The target is a bacterial ribosomal protein eL8/eL30/eS12/Gadd45 domain-containing protein.

Target sequence: MNEAKIRTLLGLARRARKLAVGASAVEAHLRKQAIYLILLAEDAGANKERKLQNQLTSLQLKCPVIRYANKHDLGEILNHPDVAIIGVLDRHFADGIIMHAHFDGK

Starting antibody Fv, with heavy (HC) and light (LC) chains each numbered sequentially: VH: EVKLVESGGGLVKPGGSLKLSCAASGFTFSNYWMSWVRQSPEKRLEWVAEVNRDGSAKYYPDTVTGRFTISRDNAKNILYLEMSSLRSEDTAMYYCTRPLSANITHDPFKYWGQGTLVTVSA VL: DILLTQSPASLSASVGETVTITCRASENINILFAWYQQKQGKSPQLLVYNIDKLAEGVPSRFSGSGSDTQFSLKINTLQPEDFGTYYCQHLGNVGTTFGGGTKLEIK

Computed backbone of the complex, before any changes:
């Protein structure tokens, strides 16, 4: 995972107004099928993760989801109080983040 | 060592049902989305089912929707595929697969079992 | 639905040659693109992911490239162990598709 590249892309996407920040904004953009990638904080909690999965199943969407950082770190990047969930609204920003997000889990 | 071992394949008549199992070991099973992929006698590959970490979200292509059900038992580290209303075109080698990483949902299939053969014939 | 068309369907080459296998998508696709190798009687094995990233343990003579609708797998200095069938794959928001395969035979 290239942390510096992901932070840069998130900052650029925020300035370009290509992020949906928080559960309500993500839900609204999912209904419009406007989300290319979801970022979920690793400390977001099981209830938020389950709600997201239920929303995707209900809408018959298979949107990529990356577990990334924590709520505090995402808040700092986005200049917001703790952020649990982000939707990326642009395919090119989403692809760039995915390119740098892989790490092998055991 | 990551290991996936499929079982439960066999010969069934059209309209029949079959349940496949995949025993997983060598990794934390409950951290990964899991999938089934089949290979036809013509060697074409087709993804046929995917399930999230806790089993609450399940995904299928149109070719099997309504006939196949994926499920998992995280206490036993077993992935299942229940197949019903089987057709001759469901004849294939069925593979259990695990993605490359635990942290992204749309990952390529890094680990594959040896497969279990399902033959649907009158 | 996105269709992946591989070419050629089959290919023969000598050890030491360089070969290129292509995969064409029916519409522009994203970075979620992979290549697999399947040897006779074995399960498929991941070679390349995210268009150009080699999976762990894959020799550097393999390389992936492409964008939009055109993607390629190149094998430099072909080795006897490289024979088998190669598949491309796209992992999209709806469904996952594989190409029809390219059979590589060593002369």
């Amino acid at each position: 995972m290239n942390e510096a590249k992901i932070r840069t892309l998130l900052g650029l996407a925020r300035r370009a107004r290509k992020l949906a920040v928080g559960a309500s904004a993500v839900e609204a953009h999912l209904r419009k099928q406007a989300i290319y990638l979801i970022l979920l904080a690793e400390d977001a909690g099981a209830n938020k993760e389950r709600k997201l999965q239920n929303q995707l199943t209900s809408l018959q969407l298979k949107c990529p989801v990356i577990r990334y950082a924590n709520k505090h770190d995402l808040g700092e990047i986005l200049n917001h109080p703790d952020v649990a969930i982000i939707g990326v609204l642009d395919r090119h920003f989403a692809d760039g983040i995915i390119m740098h997000a892989h790490f092998d889990g055991k | 060592e990551v290991k996936l071992v499929e079982s439960g394949g066999g010969l069934v008549k059209p309209g029949g049902s079959l349940k496949l199992s995949c025993a997983a070991s060598g990794f934390t099973f409950s951290n990964y989305w899991m999938s089934w992929v089949r290979q036809s006698p013509e060697k074409r590959l087709e993804w046929v089912a995917e399930v999230n970490r806790d089993g609450s979200a399940k995904y299928y292509p149109d070719t099997v929707t309504g006939r196949f059900t994926i499920s998992r038992d995280n206490a036993k580290n077993i992935l299942y595929l229940e197949m019903s209303s089987l057709r001759s075109e469901d004849t294939a080698m069925y593979y259990c697969t695990r993605p490359l990483s635990a942290n992204i949902t749309h990952d390529p299939f890094k680990y594959w079992g040896q497969g279990t053969l399902v033959t649907v014939s009158a | 639905d996105i269709l992946l068309t591989q070419s050629p369907a089959s290919l023969s080459a000598s050890v030491g040659e360089t070969v290129t296998i292509t995969c064409r998508a029916s519409e522009n696709i994203n970075i979620l693109f992979a290549w697999y190798q399947q040897k006779q009687g074995k399960s498929p094995q991941l070679l390349v992911y995210n268009i150009d990233k080699l999976a762990e343990g894959v020799p550097s003579r393999f390389s992936g490239s492409g964008s939009d609708t055109q993607f390629s797998l190149k094998i430099n200095t072909l080795q006897p162990e490289d024979f088998g069938t190669y598949y491309c794959q796209h992992l999209g928001n709806v469904g996952t598709t594989f190409g029809g395969g390219t059979k590589l035979e060593i002369k």

Every gain, loss or unchanged result described here, like every structure, is computed rather than measured.

## Trial 1: HC 104

The replacement is I to W at position 104 of HC, where isoleucine rests against target I66, I98 and H102. The variant is predicted to bind more weakly, so the starting antibody remains the working design. No reliable bound arrangement emerges; the indole may be too large for this mostly nonpolar patch.

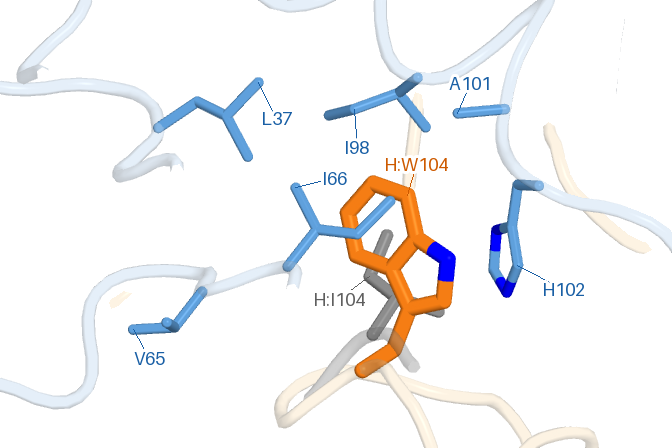
I to W at HC 104 near target I66, I98 and H102, with the old side chain gray, the new one orange and target residues blue. In every panel, a dashed line is a polar contact in that particular model; the text follows the consensus of the predictions, so the two can differ.

## Trial 2: HC 50 and 104

Two HC replacements come together: E to Q at position 50 and I to E at position 104. The original glutamate forms a salt bridge with target K62, and the isoleucine covers the patch around target I66. Predicted binding is far weaker, and both are discarded. The complex cannot be modelled confidently. Removing a charge pair and burying a carboxylate could each be costly.

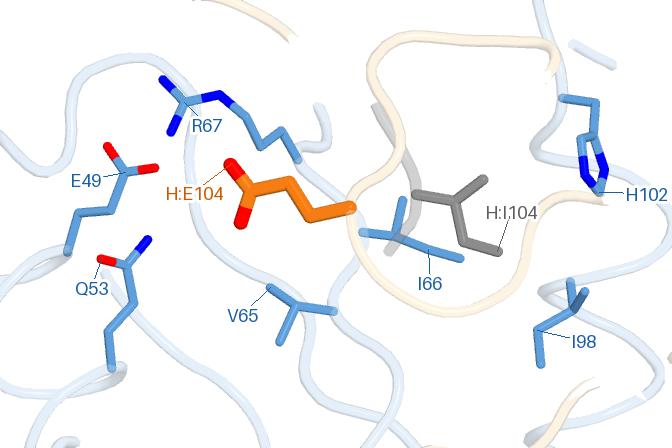
I to E at HC 104, overlaid on the earlier pose beside target I66, I98 and H102.

## Trial 3: LC 94

In the third LC binding loop, V to Y at position 94 replaces a residue with no steady target contact. This variant is predicted to bind more tightly and becomes the working design. Tyrosine reaches target L61, while LC N30 settles against target R91. The longer side chain plausibly adds useful contact in this setting.

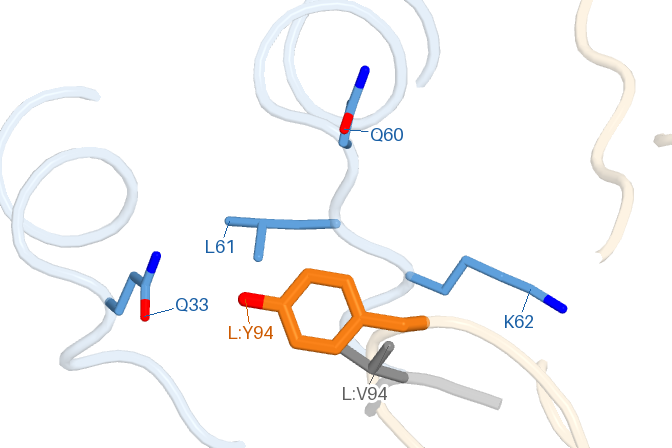
V to Y at LC 94, with target Q33, Q60, L61 and K62.

## Trial 4: LC 32 and 93

The LC receives L to P at position 32 and N to H at position 93. Leucine touches target I98, and asparagine shares a backbone hydrogen bond with target K62. The pair is predicted to bind far more weakly and is dropped. Without a dependable model the cause is uncertain, although proline could distort the first LC loop.

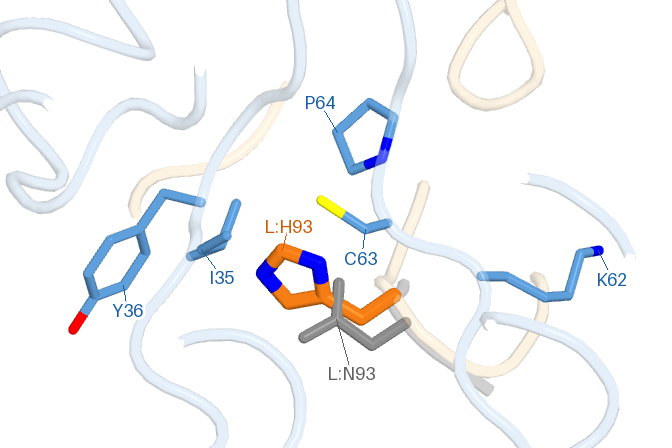
N to H at LC 93, overlaid on the earlier pose near target I35, Y36 and K62.

## Trial 5: HC 106

H to F at position 106 of HC exchanges a histidine that lies along target K62, C63 and P64 and hydrogen-bonds to the K62 backbone. Weaker binding is predicted, and histidine stays. Phenylalanine touches K62 and C63 but loses P64 and the hydrogen bond. The contacts of HC Y59 with target K62 and LC N30 with target R91 also vanish, suggesting that the larger ring disturbs the surrounding fit.

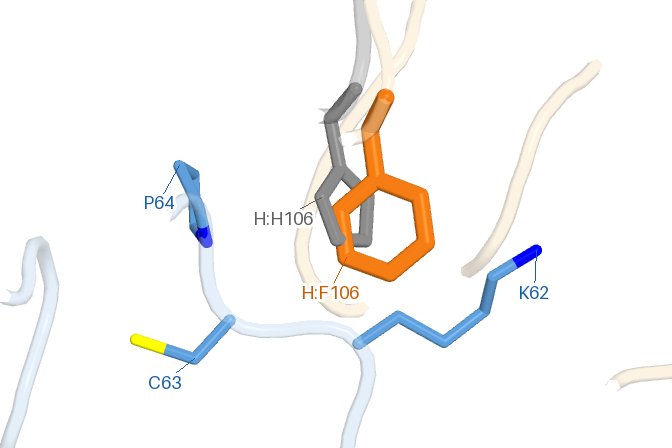
H to F at HC 106, with target K62, C63 and P64.

## Trial 6: HC 105 and LC 32

This trial combines T to V at position 105 of HC with L to F at position 32 of LC. Threonine hydrogen-bonds to the backbone of target V65 through both its own backbone and its hydroxyl; leucine meets target I98. The variant is expected to bind far more weakly and is set aside. Its placement is uncertain, and either the missing hydroxyl or the added bulk could be responsible.

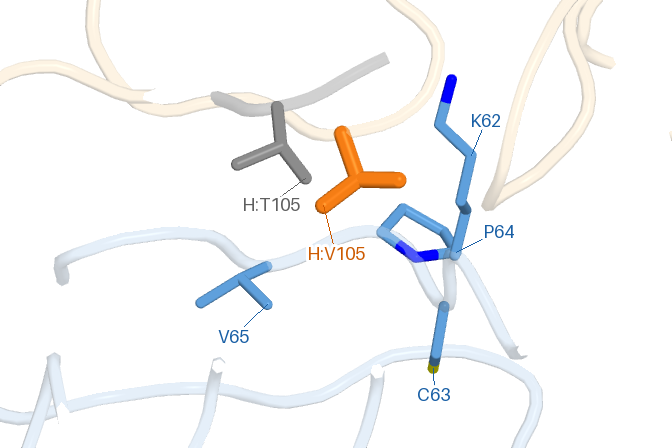
T to V at HC 105, overlaid on the earlier pose beside target P64 and V65.

## Trial 7: HC 101 and 105

The HC replacements are S to A at position 101, which grazes target H102, and T to F at position 105, which bonds twice to target V65. Together they are predicted to weaken binding, and neither is kept. Alanine makes only glancing contacts. Phenylalanine retains the backbone bond and touches target E49, Q53, V65 and R67, but HC H106 loses much of its hold. The extra surface apparently fails to repay the lost hydroxyl bond and the disturbed neighbor.

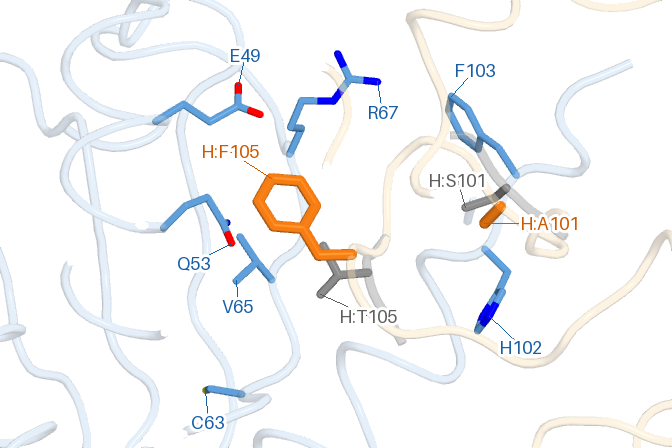
T to F at HC 105 and S to A at HC 101, with target Q53, V65, R67 and H102.

## Trial 8: LC 30 and 93

On LC, N to G at position 30 accompanies N to R at position 93. The first asparagine leans on target R91, and the second pairs with the backbone of target K62. Tighter binding is predicted, and both enter the working design. Glycine only brushes target R91 and D95. Arginine preserves the backbone pairing, lies against target Y36 and hydrogen-bonds to the backbones of target Q33 and I35. Its reach offers an explanation, though the two contributions cannot be separated.

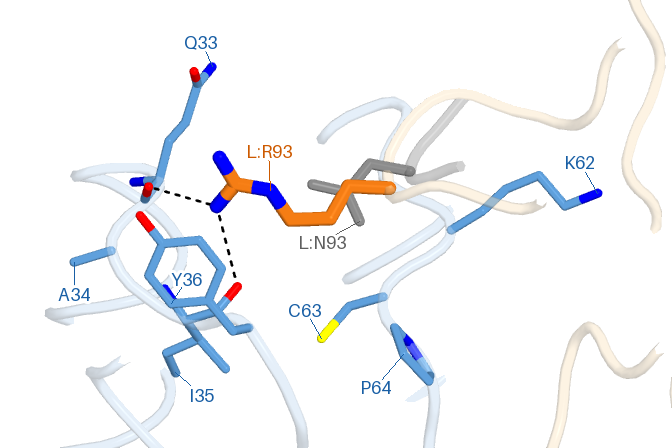
N to R at LC 93, with target Q33, I35, Y36 and K62.

## Trial 9: LC 91

L to E at position 91 of LC alters a residue that makes no lasting contact with the target. The variant is predicted to bind far more tightly and is carried forward. Glutamate forms a salt bridge with target K62, which also gains a hydrogen bond from LC T96, and LC R93 now touches target L61. A fuller polar shell around the lysine may help outweigh several contacts lost from the second HC loop.

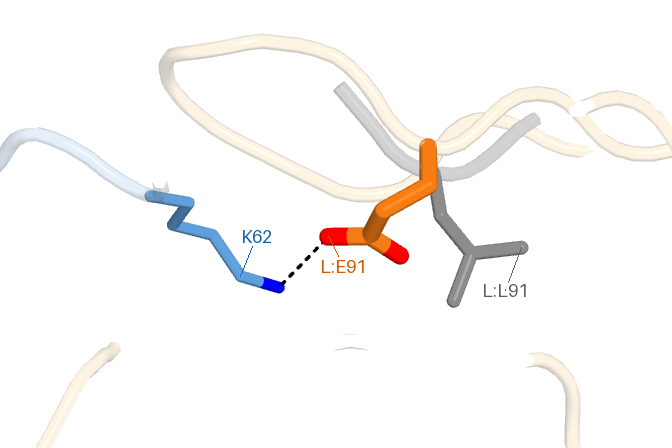
L to E at LC 91, with target K62.

## Trial 10: HC 53 and 105

The HC takes R to Y at position 53 and T to L at position 105. Arginine pairs with target E49 while sitting near the like-charged target R67; threonine holds the target V65 backbone. Modelled binding is far weaker, so the working design stands. Tyrosine rests on R67 without the salt bridge, leucine loses both bonds to V65, and HC L100 and HC D107 release target H102. Either replacement could lie behind the loss.

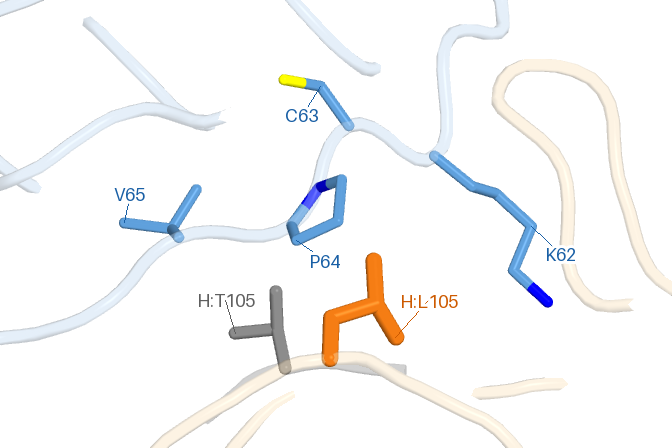
T to L at HC 105, with target K62, C63, P64 and V65.

## Trial 11: HC 101

S to D at position 101 of HC changes a serine that only skims target H102. Predicted binding is about the same, and serine is retained. Aspartate contacts H102 more fully and hydrogen-bonds to the backbone of target F103. The cost of stripping water from its charge may cancel these gains.

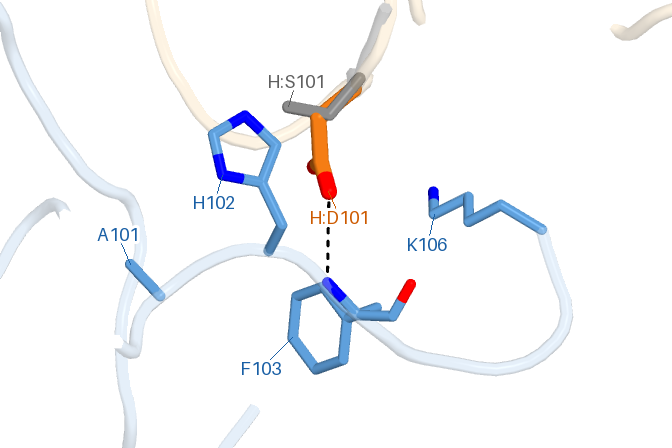
S to D at HC 101, with target H102 and F103.

## Trial 12: HC 103 and 106

Here HC carries N to E at position 103 and H to L at position 106. Asparagine pairs backbone to backbone with target R67, and histidine by now simply rests on target K62. The variant is predicted to bind about as tightly and is not adopted. Glutamate keeps the backbone bond, which needs no particular side chain, and touches target F103. Leucine spans target K62, C63 and P64, while HC W47 and LC T96 lose K62. Gains and losses seem to balance.

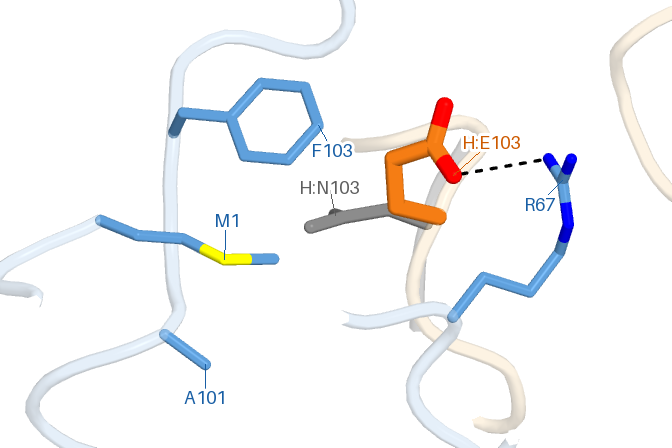
N to E at HC 103, with target R67 and F103.

## Trial 13: HC 106 and LC 94

H to L at position 106 of HC is now paired with Y to G at position 94 of LC. Histidine touches target K62; tyrosine contacts target L61 and hydrogen-bonds to target Q33. Little change in binding is predicted, and the working design is kept. Leucine again spans target K62 to P64, glycine makes no steady contact, and the LC E91 salt bridge disappears. New contacts elsewhere may compensate, but the structure does not clearly explain why these losses cost so little.

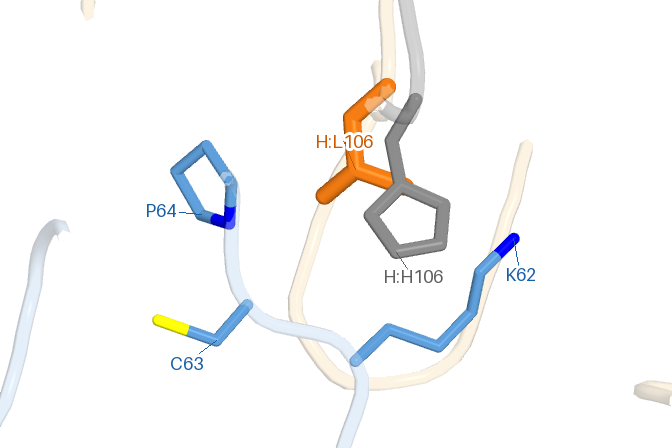
H to L at HC 106, with target K62, C63 and P64.

## Trial 14: HC 105

The sole replacement is T to R at position 105 of HC, the site of two hydrogen bonds to target V65. This variant is predicted to bind far more weakly and is rejected. Arginine keeps the backbone pairing and bonds to the backbone of target C63, but the hydroxyl bond is gone and packing around target H102 thins. All four variants at this position fit the inference that a compact hydroxyl-bearing residue suits the strand edge.

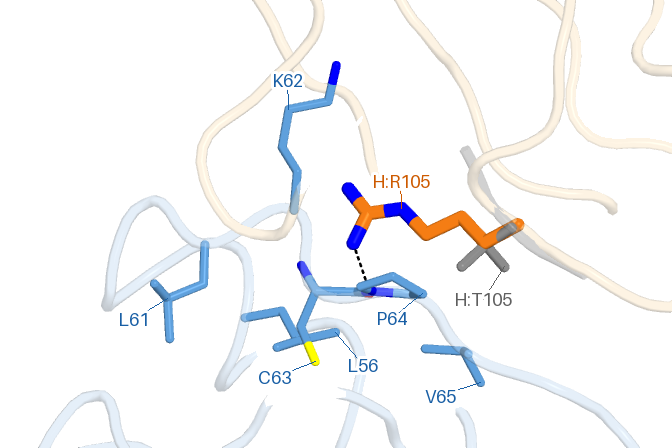
T to R at HC 105, with target K62, C63 and V65.

## Trial 15: HC 52 and LC 31

N to K at position 52 of HC joins I to V at position 31 of LC. Asparagine scarcely reaches target Q53. Isoleucine sits on target D95, I98 and M99, with a backbone hydrogen bond to D95. The combination is predicted to bind more tightly, and the working design takes both. Lysine forms a salt bridge with target E49 and lies along Q53, and HC Y59 gains hydrogen bonds. Valine preserves the packing without the backbone bond. The new charge pair is a plausible cause, although it is not tested alone.

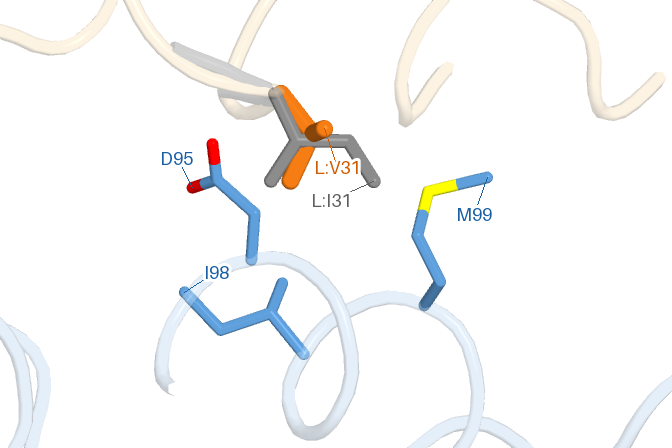
I to V at LC 31, with target D95, I98 and M99.

## Trial 16: LC 31 and 32

The LC replacements are V to N at position 31 and L to W at position 32. Both original residues touch target I98, and valine also meets target D95 and M99. Far weaker binding is predicted, and neither is retained. No trustworthy pose results; this helical surface may disfavor the added polarity, the added bulk or both.

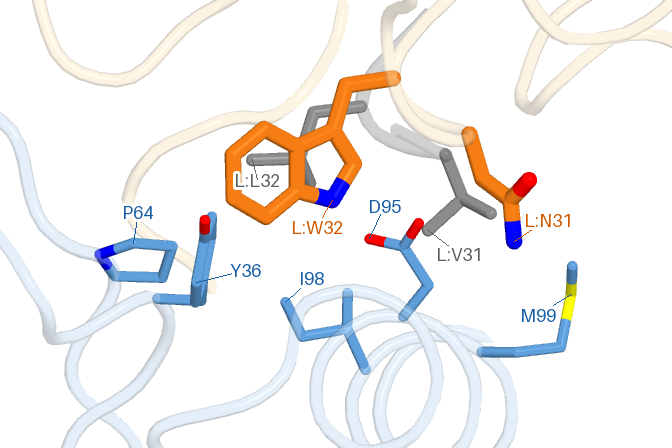
V to N at LC 31 and L to W at LC 32, overlaid on the earlier pose near target D95, I98 and M99.

## What the predictions favor

The best design is that of trial 15, predicted to bind far more tightly than the start through a confidently modelled interface. It carries HC K52 and LC G30, V31, E91, R93 and Y94.

Final sequence: VH: EVKLVESGGGLVKPGGSLKLSCAASGFTFSNYWMSWVRQSPEKRLEWVAEVKRDGSAKYYPDTVTGRFTISRDNAKNILYLEMSSLRSEDTAMYYCTRPLSANITHDPFKYWGQGTLVTVSA VL: DILLTQSPASLSASVGETVTITCRASENIGVLFAWYQQKQGKSPQLLVYNIDKLAEGVPSRFSGSGSDTQFSLKINTLQPEDFGTYYCQHEGRYGTTFGGGTKLEIK

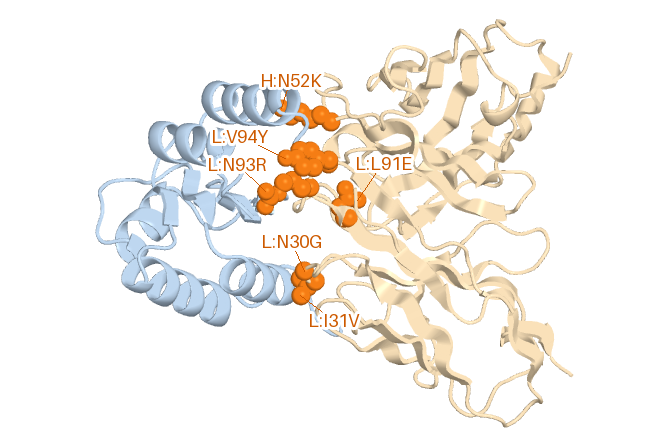
The final complex, with the target pale blue, the binder pale orange and side chains that differ from the start as orange spheres.

The predictions favor a third HC loop paired with the target strand, through backbone bonds from HC 103 to R67 and from HC 105 to V65. Threonine is preferred at HC 105, and isoleucine at HC 104 fits against target I66 and H102. Modest aliphatic side chains at LC 31 and 32 cover the target helix around I98.

Around this core, the favored designs supply complementary charges: glutamates at HC 50 and LC 91 for target K62, and lysine at HC 52 for target E49. LC R93 and LC Y94 extend the contact to target L61, although the tyrosine appears dispensable alongside HC L106.

The predictions argue against tryptophan at HC 104, phenylalanine at HC 106 and giving up HC T105. Paired trials also cast doubt on charge at HC 104, polarity at LC 31, and proline or aromatic rings at LC 32. The predicted gains come from additions around the core, while extra contacts within the third HC loop bring none.